# Refining a helical minibinder against Borreliella REV protein

The starting design is a 64-residue minibinder whose two helices lie against helices and a short loop of the REV protein from Borreliella.

Target sequence: MTERLKDVDNAELKEKISKLQRLFQDKLAAKLAALKQAKQKIEGITDSDTSTAKSKIWAESKLVGATIKFSGSNSAGKGTEMSKEAVEQINKIIKCLEEGTN

Starting design: SLEERIEEFERALRLLDRRWDALVRAAREGGNPEEGAAEEVDRLFRDVVRRFPRLMEAARRAAA

Here is the predicted structure of the unmutated complex.
Amino acid sequence: MTERLKDVDNAELKEKISKLQRLFQDKLAAKLAALKQAKQKIEGITDSDTSTAKSKIWAESKLVGATIKFSGSNSAGKGTEMSKEAVEQINKIIKCLEEGTN
Amino acid sequence: SLEERIEEFERALRLLDRRWDALVRAAREGGNPEEGAAEEVDRLFRDVVRRFPRLMEAARRAAA
Repeated sequence: MTERLKDVDNAELKEKISKLQRLFQDKLAAKLAALKQAKQKIEGITDSDTSTAKSKIWAESKLVGATIKFSGSNSAGKGTEMSKEAVEQINKIIKCLEEGTN
Repeated sequence: SLEERIEEFERALRLLDRRWDALVRAAREGGNPEEGAAEEVDRLFRDVVRRFPRLMEAARRAAA
């Protein structure tokens, strides 16, 4: 009984691994696409959006499961400066994911 | 064992998938995701990415 529970043949193991690899690759591609879309939307934030910029960035980052942190300075934070800071962090995440898969 | 590594990876990947789908669904329906949900999804995804090359190495050793 115990030996049968331990003896999964190579073909069955290969099929499980292949399926998990495909699922992982699909999720990775979806994550990268979502990050790039979030980046695009955040890049559209202008200084006329300054009062809502932080909430818009948080909403986009939550959709993709990205943690975005702003500097501790609140001095005259303009929408474009918040956008730039968020984009830089998203770019680092994208680079990390792309390098980790190559 | 290799089977244990496969099961652990599958569990991590399925948990990520469930948490991520829940996060997207909440956002689409206009709800507020739970506090920390985005951070949890980020952590789960990083864990899966870290585990994947270890699984593939174990699989290569088992095929040798």

Binder Ile6, Phe9, Leu13 and Phe52 cover a nonpolar strip that includes target Ile17, Leu20, Leu23 and Phe24. Binder Asp17 forms a salt bridge with target Lys27, while binder Trp20 and Phe45 rest against target Lys31. The start of the binder's second helix meets the target loop from Gly65 to Thr67.

All structures and outcomes here are computed, with none measured in a laboratory.

## Round 1: A38V

In the prediction, A38V seems favorable to binding, and this variant becomes the running best. Binder Ala38 touches only target Lys62, whereas valine also reaches Trp58, Gly65 and Ala66. Binder Asp42 gains a backbone hydrogen bond with target Gly65 and contact with Ala66. The two added methyl groups probably fill a gap and settle the second helix against the loop.

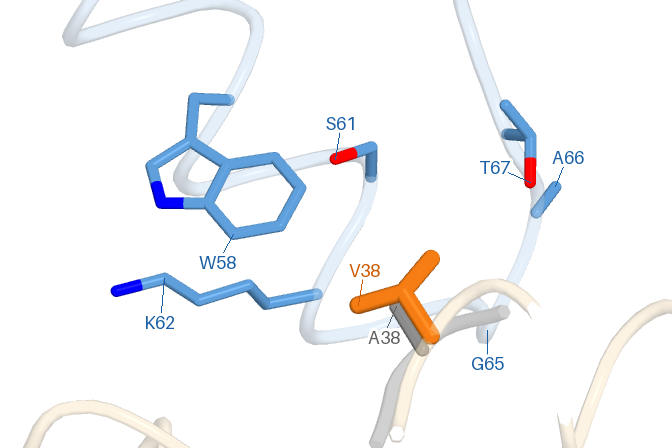
A38V, with the old side chain in gray, the new one in orange, and target residues including Trp58, Lys62 and Gly65 in blue. Each close-up shows one of several predicted models, with close polar atoms joined by dashes; some don't hold up in repeat predictions, and the text doesn't count them.

## Round 2: E10D/L23F

Variant E10D/L23F is predicted to lower affinity and is set aside. Binder Asp10 still touches target Leu20, and binder Phe23 extends from target Lys62 to Gly65. However, binder Val41 loses target Gly65, and binder Val38 loses target Trp58. The ring may crowd the second helix, although neither change is tested alone.

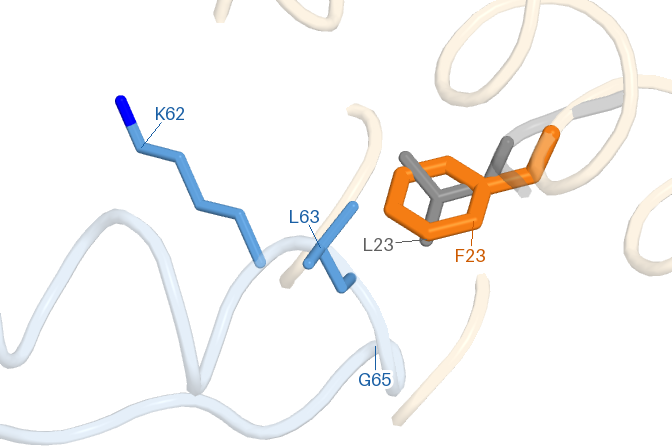
L23F beside target Lys62, Leu63 and Gly65.

## Round 3: L2V/M56F

Modelling places L2V/M56F far below the running best. Binder Leu2 and Met56 both touch target Ile17. The shorter valine has no lasting contact, and the phenylalanine lies against target Gln21 instead. Binder Ala59 picks up target Ile17, but its methyl group is probably a poor substitute for two longer side chains.

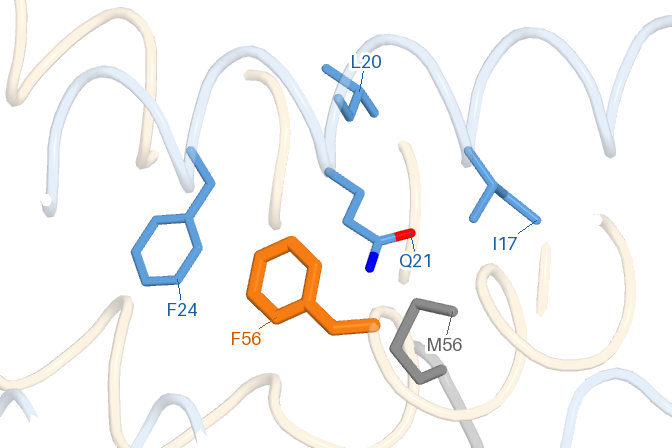
M56F near target Ile17, Gln21 and Phe24.

## Round 4: V38D

The model suggests that V38D hinders recognition of the target, so valine stays. Aspartate keeps only target Lys62, and binder Asp42 loses its hydrogen bonds to the backbone of target Gly65 and Thr67. A carboxylate is costly to shield from water, which may explain why this site prefers valine.

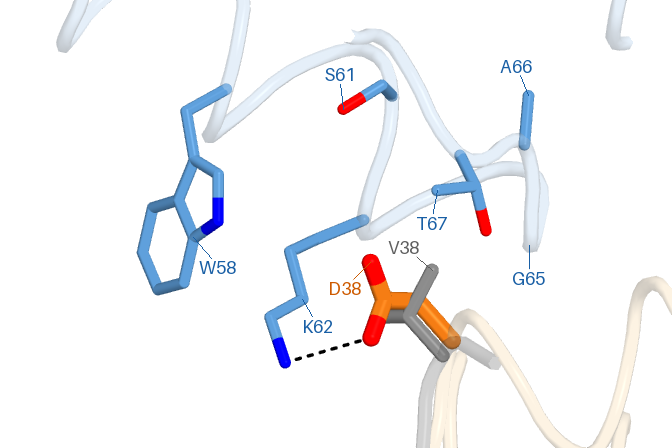
V38D beside target Trp58, Lys62, Gly65 and Ala66.

## Round 5: L23W/A27E/F52W

Relative to the running best, L23W/A27E/F52W weakens the predicted association. Binder Glu27 and Trp52 keep their predecessors' contacts, but Trp23 spreads across target Lys62 to Gly65. Binder Val41 and Asp42 lose their contacts with target Gly65. As in round 2, a large ring at position 23 may displace the second helix, though the other changes could contribute.

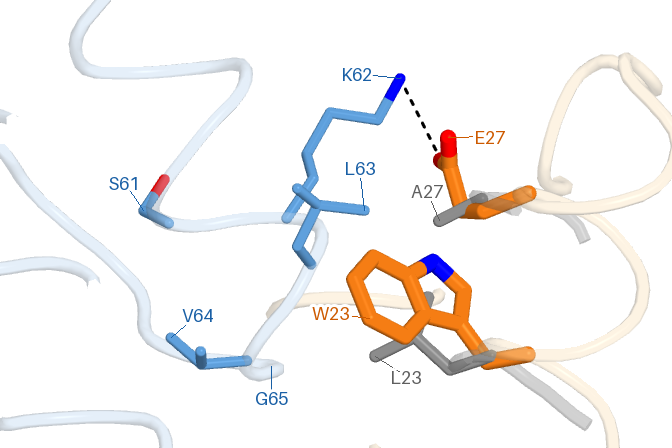
L23W and A27E beside target Lys62, Leu63, Val64 and Gly65.

## Round 6: E10R/W20Y/V38D

Placed in the running best, E10R/W20Y/V38D seems strongly unfavorable to predicted binding. Binder Arg10 retains target Leu20. Binder Trp20 lies against target Ala30 and Lys31, whereas the smaller tyrosine only grazes that surface. Binder Asp38 forms a salt bridge with target Lys62 but gives up Trp58 and Ala66. The new charge pair apparently cannot repay the lost packing.

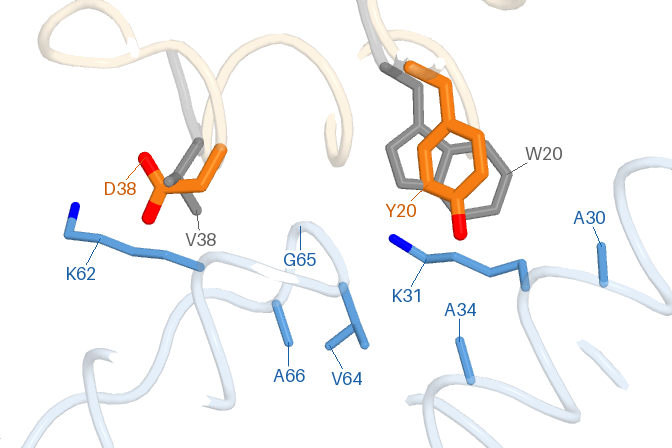
V38D and W20Y with target Ala30, Lys31, Lys62 and Gly65.

## Round 7: F52Y

Variant F52Y is predicted to preserve affinity and is not adopted. The ring still rests on target Gln21 and Phe24, and the tyrosine adds a hydrogen bond to Gln21, while binder Met56 loses target Ile17. Such a bond may bring little because it replaces bonds to water.

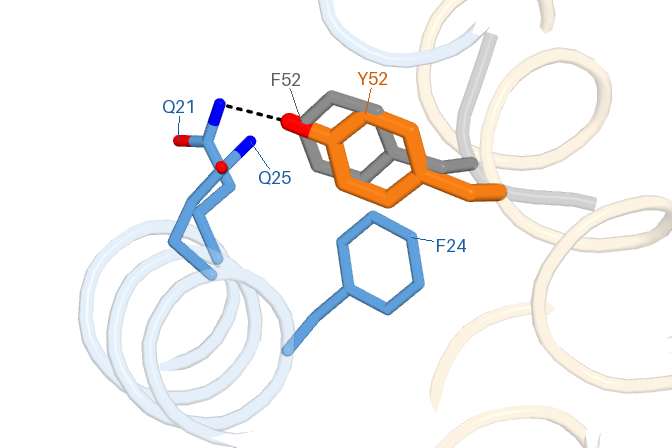
F52Y beside target Gln21, Phe24 and Gln25.

## Round 8: E34D

The calculation puts E34D about level with the running best, which is retained. Glu34, in the binder's loop, has no stable partner, and aspartate only brushes target Trp58. Binder Glu35 also gains contact with that tryptophan, without evident benefit.

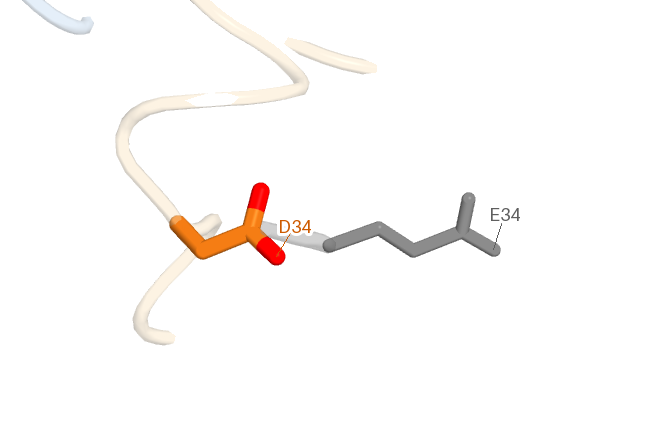
E34D, with the old binder laid onto the new pose and no target residue close enough to draw.

## Round 9: D17Y/V48F

The model suggests that D17Y/V48F severely hinders recognition. The variant cannot be placed reliably, so its contacts are unknown. Tyrosine removes the charge that pairs with target Lys27, and phenylalanine may be too bulky where binder Val48 meets target Phe24. Either could be responsible.

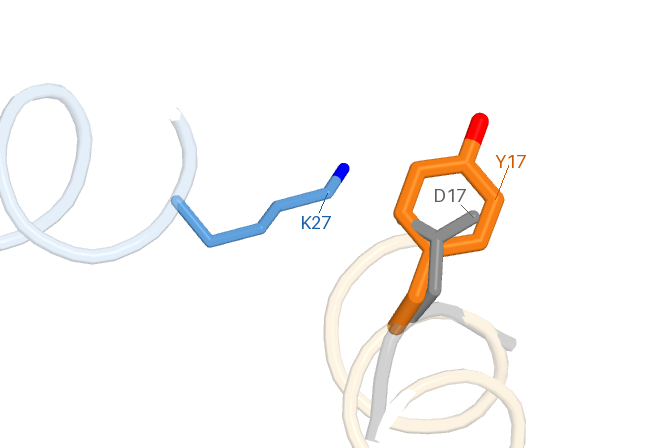
D17Y near target Lys27, with the variant laid onto the earlier design's pose.

## Round 10: A64D

Compared with the running best, A64D leaves the computed association essentially unaltered and is not kept. The binder's last residue makes no persistent target contact in either form, which probably explains the tolerance.

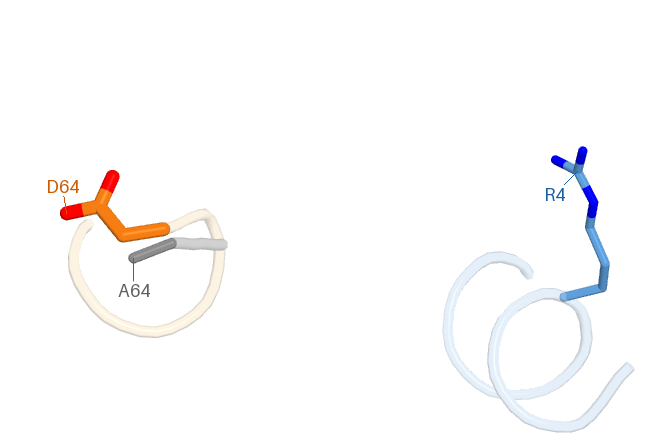
A64D with target Arg4.

## Round 11: F9G/D42N

In the prediction, F9G/D42N appears highly unfavorable to binding, and no dependable arrangement emerges. Glycine removes the ring covering target Leu20 and Phe24, and it tends to destabilize helices. Asparagine removes the charge where binder Asp42 hydrogen bonds to target Thr67. The two effects cannot be separated here.

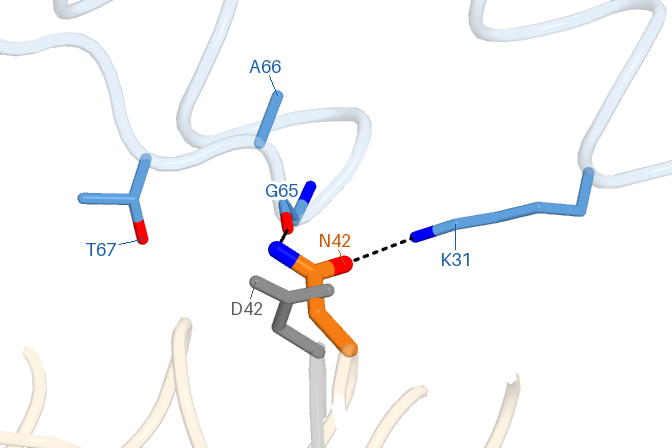
D42N with target Lys31, Gly65, Ala66 and Thr67.

## Round 12: R28F/F45Y/A64E

Variant R28F/F45Y/A64E is classed by the model as affinity-lowering. Binder positions 28 and 64 have little or no target contact before or after. Binder Phe45 touches target Lys27, Leu28, Lys31 and Leu97, but tyrosine keeps only Lys31, and contacts with the target loop also thin out. A hydroxyl poorly suited to the leucines is a plausible cause, though it is not isolated.

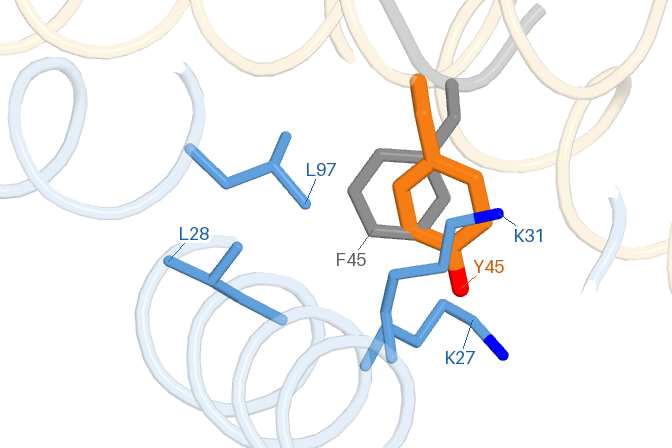
F45Y among target Lys27, Leu28, Lys31 and Leu97.

## Round 13: F52R

Modelling ranks F52R below the running best. Arginine keeps target Phe24 but loses Gln21, and binder Met56 shifts from target Ile17 to Gln21. Since tyrosine is tolerated here, the site seems to prefer an aromatic ring to a flexible, charged chain.

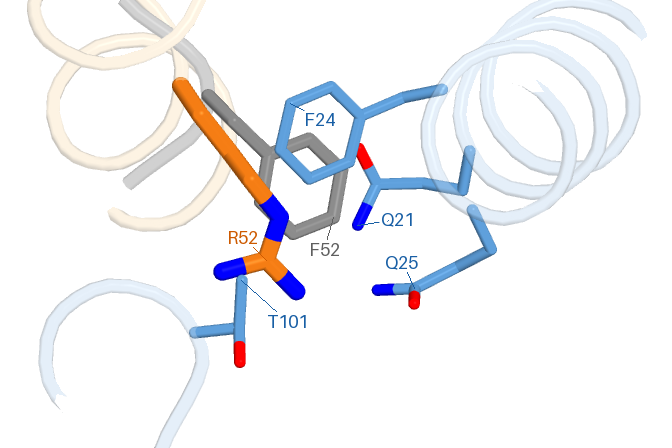
F52R near target Gln21, Phe24 and Thr101.

## Round 14: D17E/F52Y/A63L

The model suggests that D17E/F52Y/A63L enhances recognition, and all three changes enter the running best. Binder Glu17 preserves the salt bridge with target Lys27, and binder Tyr52 hydrogen bonds to target Gln21. Where binder Ala63 has no regular partner, leucine reaches target Asn10, Leu13 and Lys14. Because F52Y alone is neutral, this added surface is a likely explanation, but the glutamate or the combination may also matter.

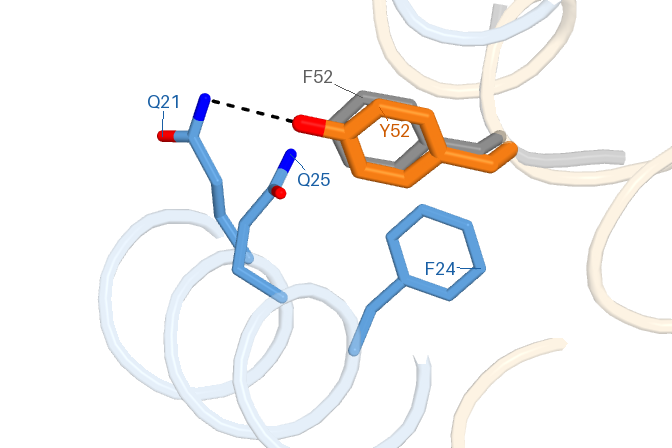
F52Y with target Gln21, Phe24 and Gln25.

## Round 15: R14F/F45S/V49L

Relative to the running best, R14F/F45S/V49L greatly weakens the predicted association. Binder position 14 loses a glancing contact with target Leu23. Serine at binder position 45 only skims target Lys31, giving up the ring's broad packing. Binder Leu49 keeps target Phe24 and adds Leu97, but probably cannot fill the vacated space.

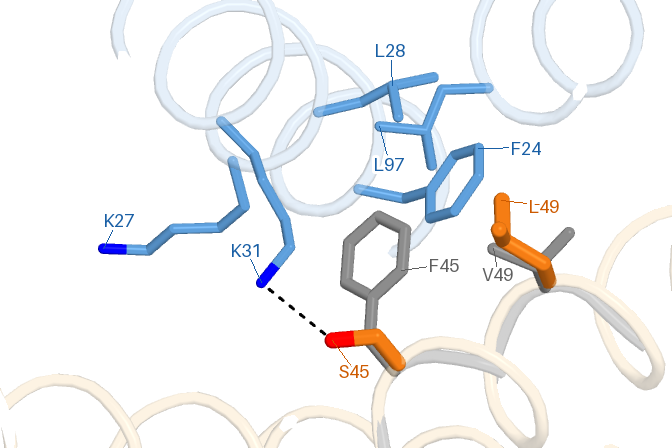
V49L and F45S near target Phe24, Lys31 and Leu97.

## Round 16: L13W/W20Y/D42K

Introduced into the running best, L13W/W20Y/D42K seems very unfavorable to modelled binding. The binder's placement is uncertain, so only the old contacts offer clues. Tryptophan adds bulk beside target Leu23 and Phe24, tyrosine replaces the indole that hydrogen bonds to the backbone of target Leu63, and lysine reverses the charge beside target Thr67. Any of these could disrupt the fit.

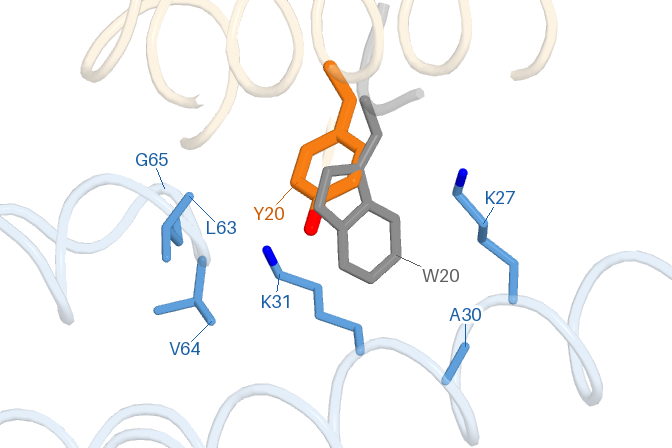
W20Y with target Ala30, Lys31 and Leu63.

## Round 17: L13V/L16F

Variant L13V/L16F is predicted to enhance affinity and becomes the running best. Binder Val13 keeps target Leu23 but releases Phe24. Binder Phe16 lightly touches target Lys27 and Lys31, where leucine has no lasting contact. Binder Ile6, Trp20 and Leu55 gain target Leu20, Ala34 and Ile17, respectively, while contacts with target Leu13 and Leu28 are lost. The helices may settle differently, but the contacts do not clearly explain the gain.

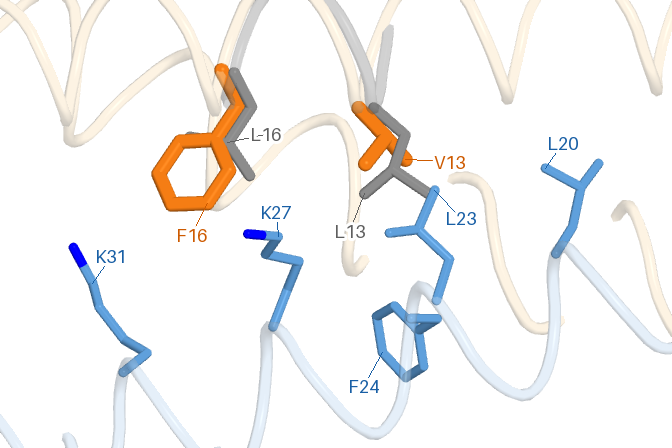
L13V and L16F near target Leu23, Phe24, Lys27 and Lys31.

## Round 18: D42Y

The calculation places D42Y far below the running best, with no trustworthy pose. Binder Asp42 lies against target Ala66 and hydrogen bonds to the backbone of target Gly65 and Thr67. This single change shows that the position is sensitive, probably because a bulky ring cannot make the same close, polar approach.

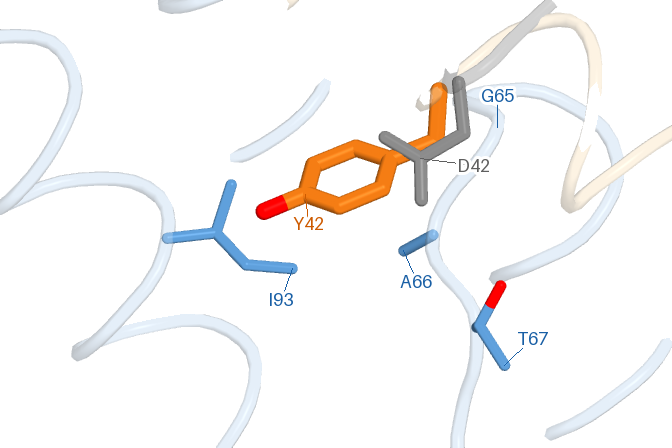
D42Y with target Gly65, Ala66, Thr67 and Ile93.

## Round 19: V24K/E34D

The model suggests that V24K/E34D has little effect on recognition, and neither change is kept. Lysine touches target Leu63 as valine does, perhaps through its hydrocarbon stem. Binder Asp34 again just grazes target Trp58. Binder Glu35 gains that tryptophan, while binder Val49 loses target Phe24.

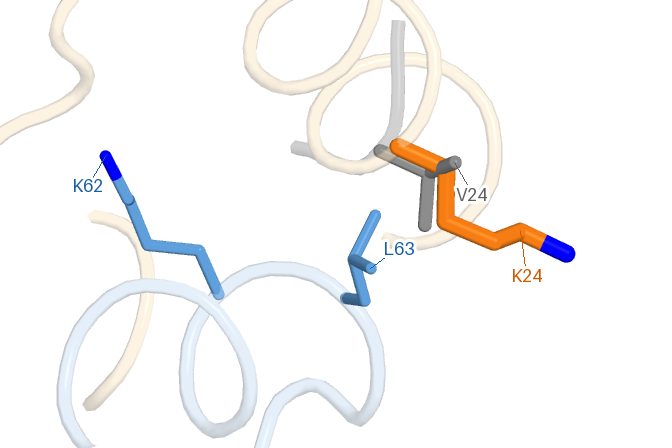
V24K beside target Lys62 and Leu63.

## What this target wants from a binder

The best design overall comes from round 17 and carries L13V/L16F/D17E/A38V/F52Y/A63L. Its predicted binding is far better than that of the starting design, and its interface is modelled with confidence.

Final design: SLEERIEEFERAVRLFERRWDALVRAAREGGNPEEGAVEEVDRLFRDVVRRYPRLMEAARRALA

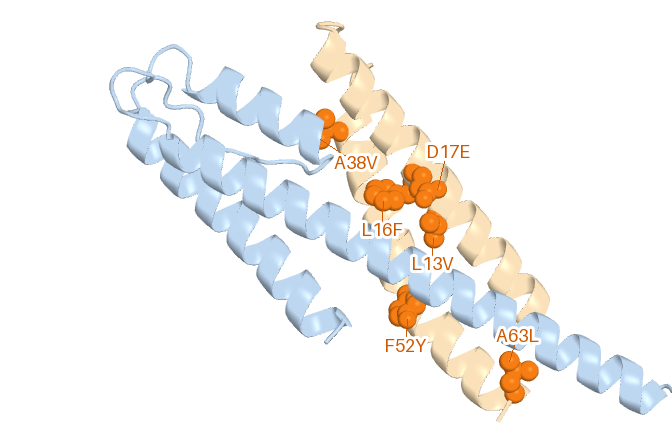
The final complex, with the target in pale blue, the binder in pale orange, and side chains that differ from the start as orange spheres.

The predictions favor a close fit at the target loop, with a compact nonpolar valine at binder position 38 and aspartate at 42. They also favor phenylalanine or tyrosine at binder position 52, against target Gln21 and Phe24. Single changes support these preferences and argue against Asp38, Tyr42 and Arg52 in the binder.

Combined changes give more tentative guidance. They favor keeping binder Trp20 and Phe45 around target Lys31, an acidic residue at binder position 17 facing target Lys27, and nonpolar cover along the target helix from binder Leu2, Phe9, Met56 and Leu63. Binder Val13 and Phe16 are favored as a pair. Large rings at binder positions 13, 23, 48 and 56 appear only in poorer variants, while the changes tried at 24, 34 and 64 seem to offer little. Overall, the predictions favor added nonpolar contact that leaves the hydrogen bonds to the target loop intact.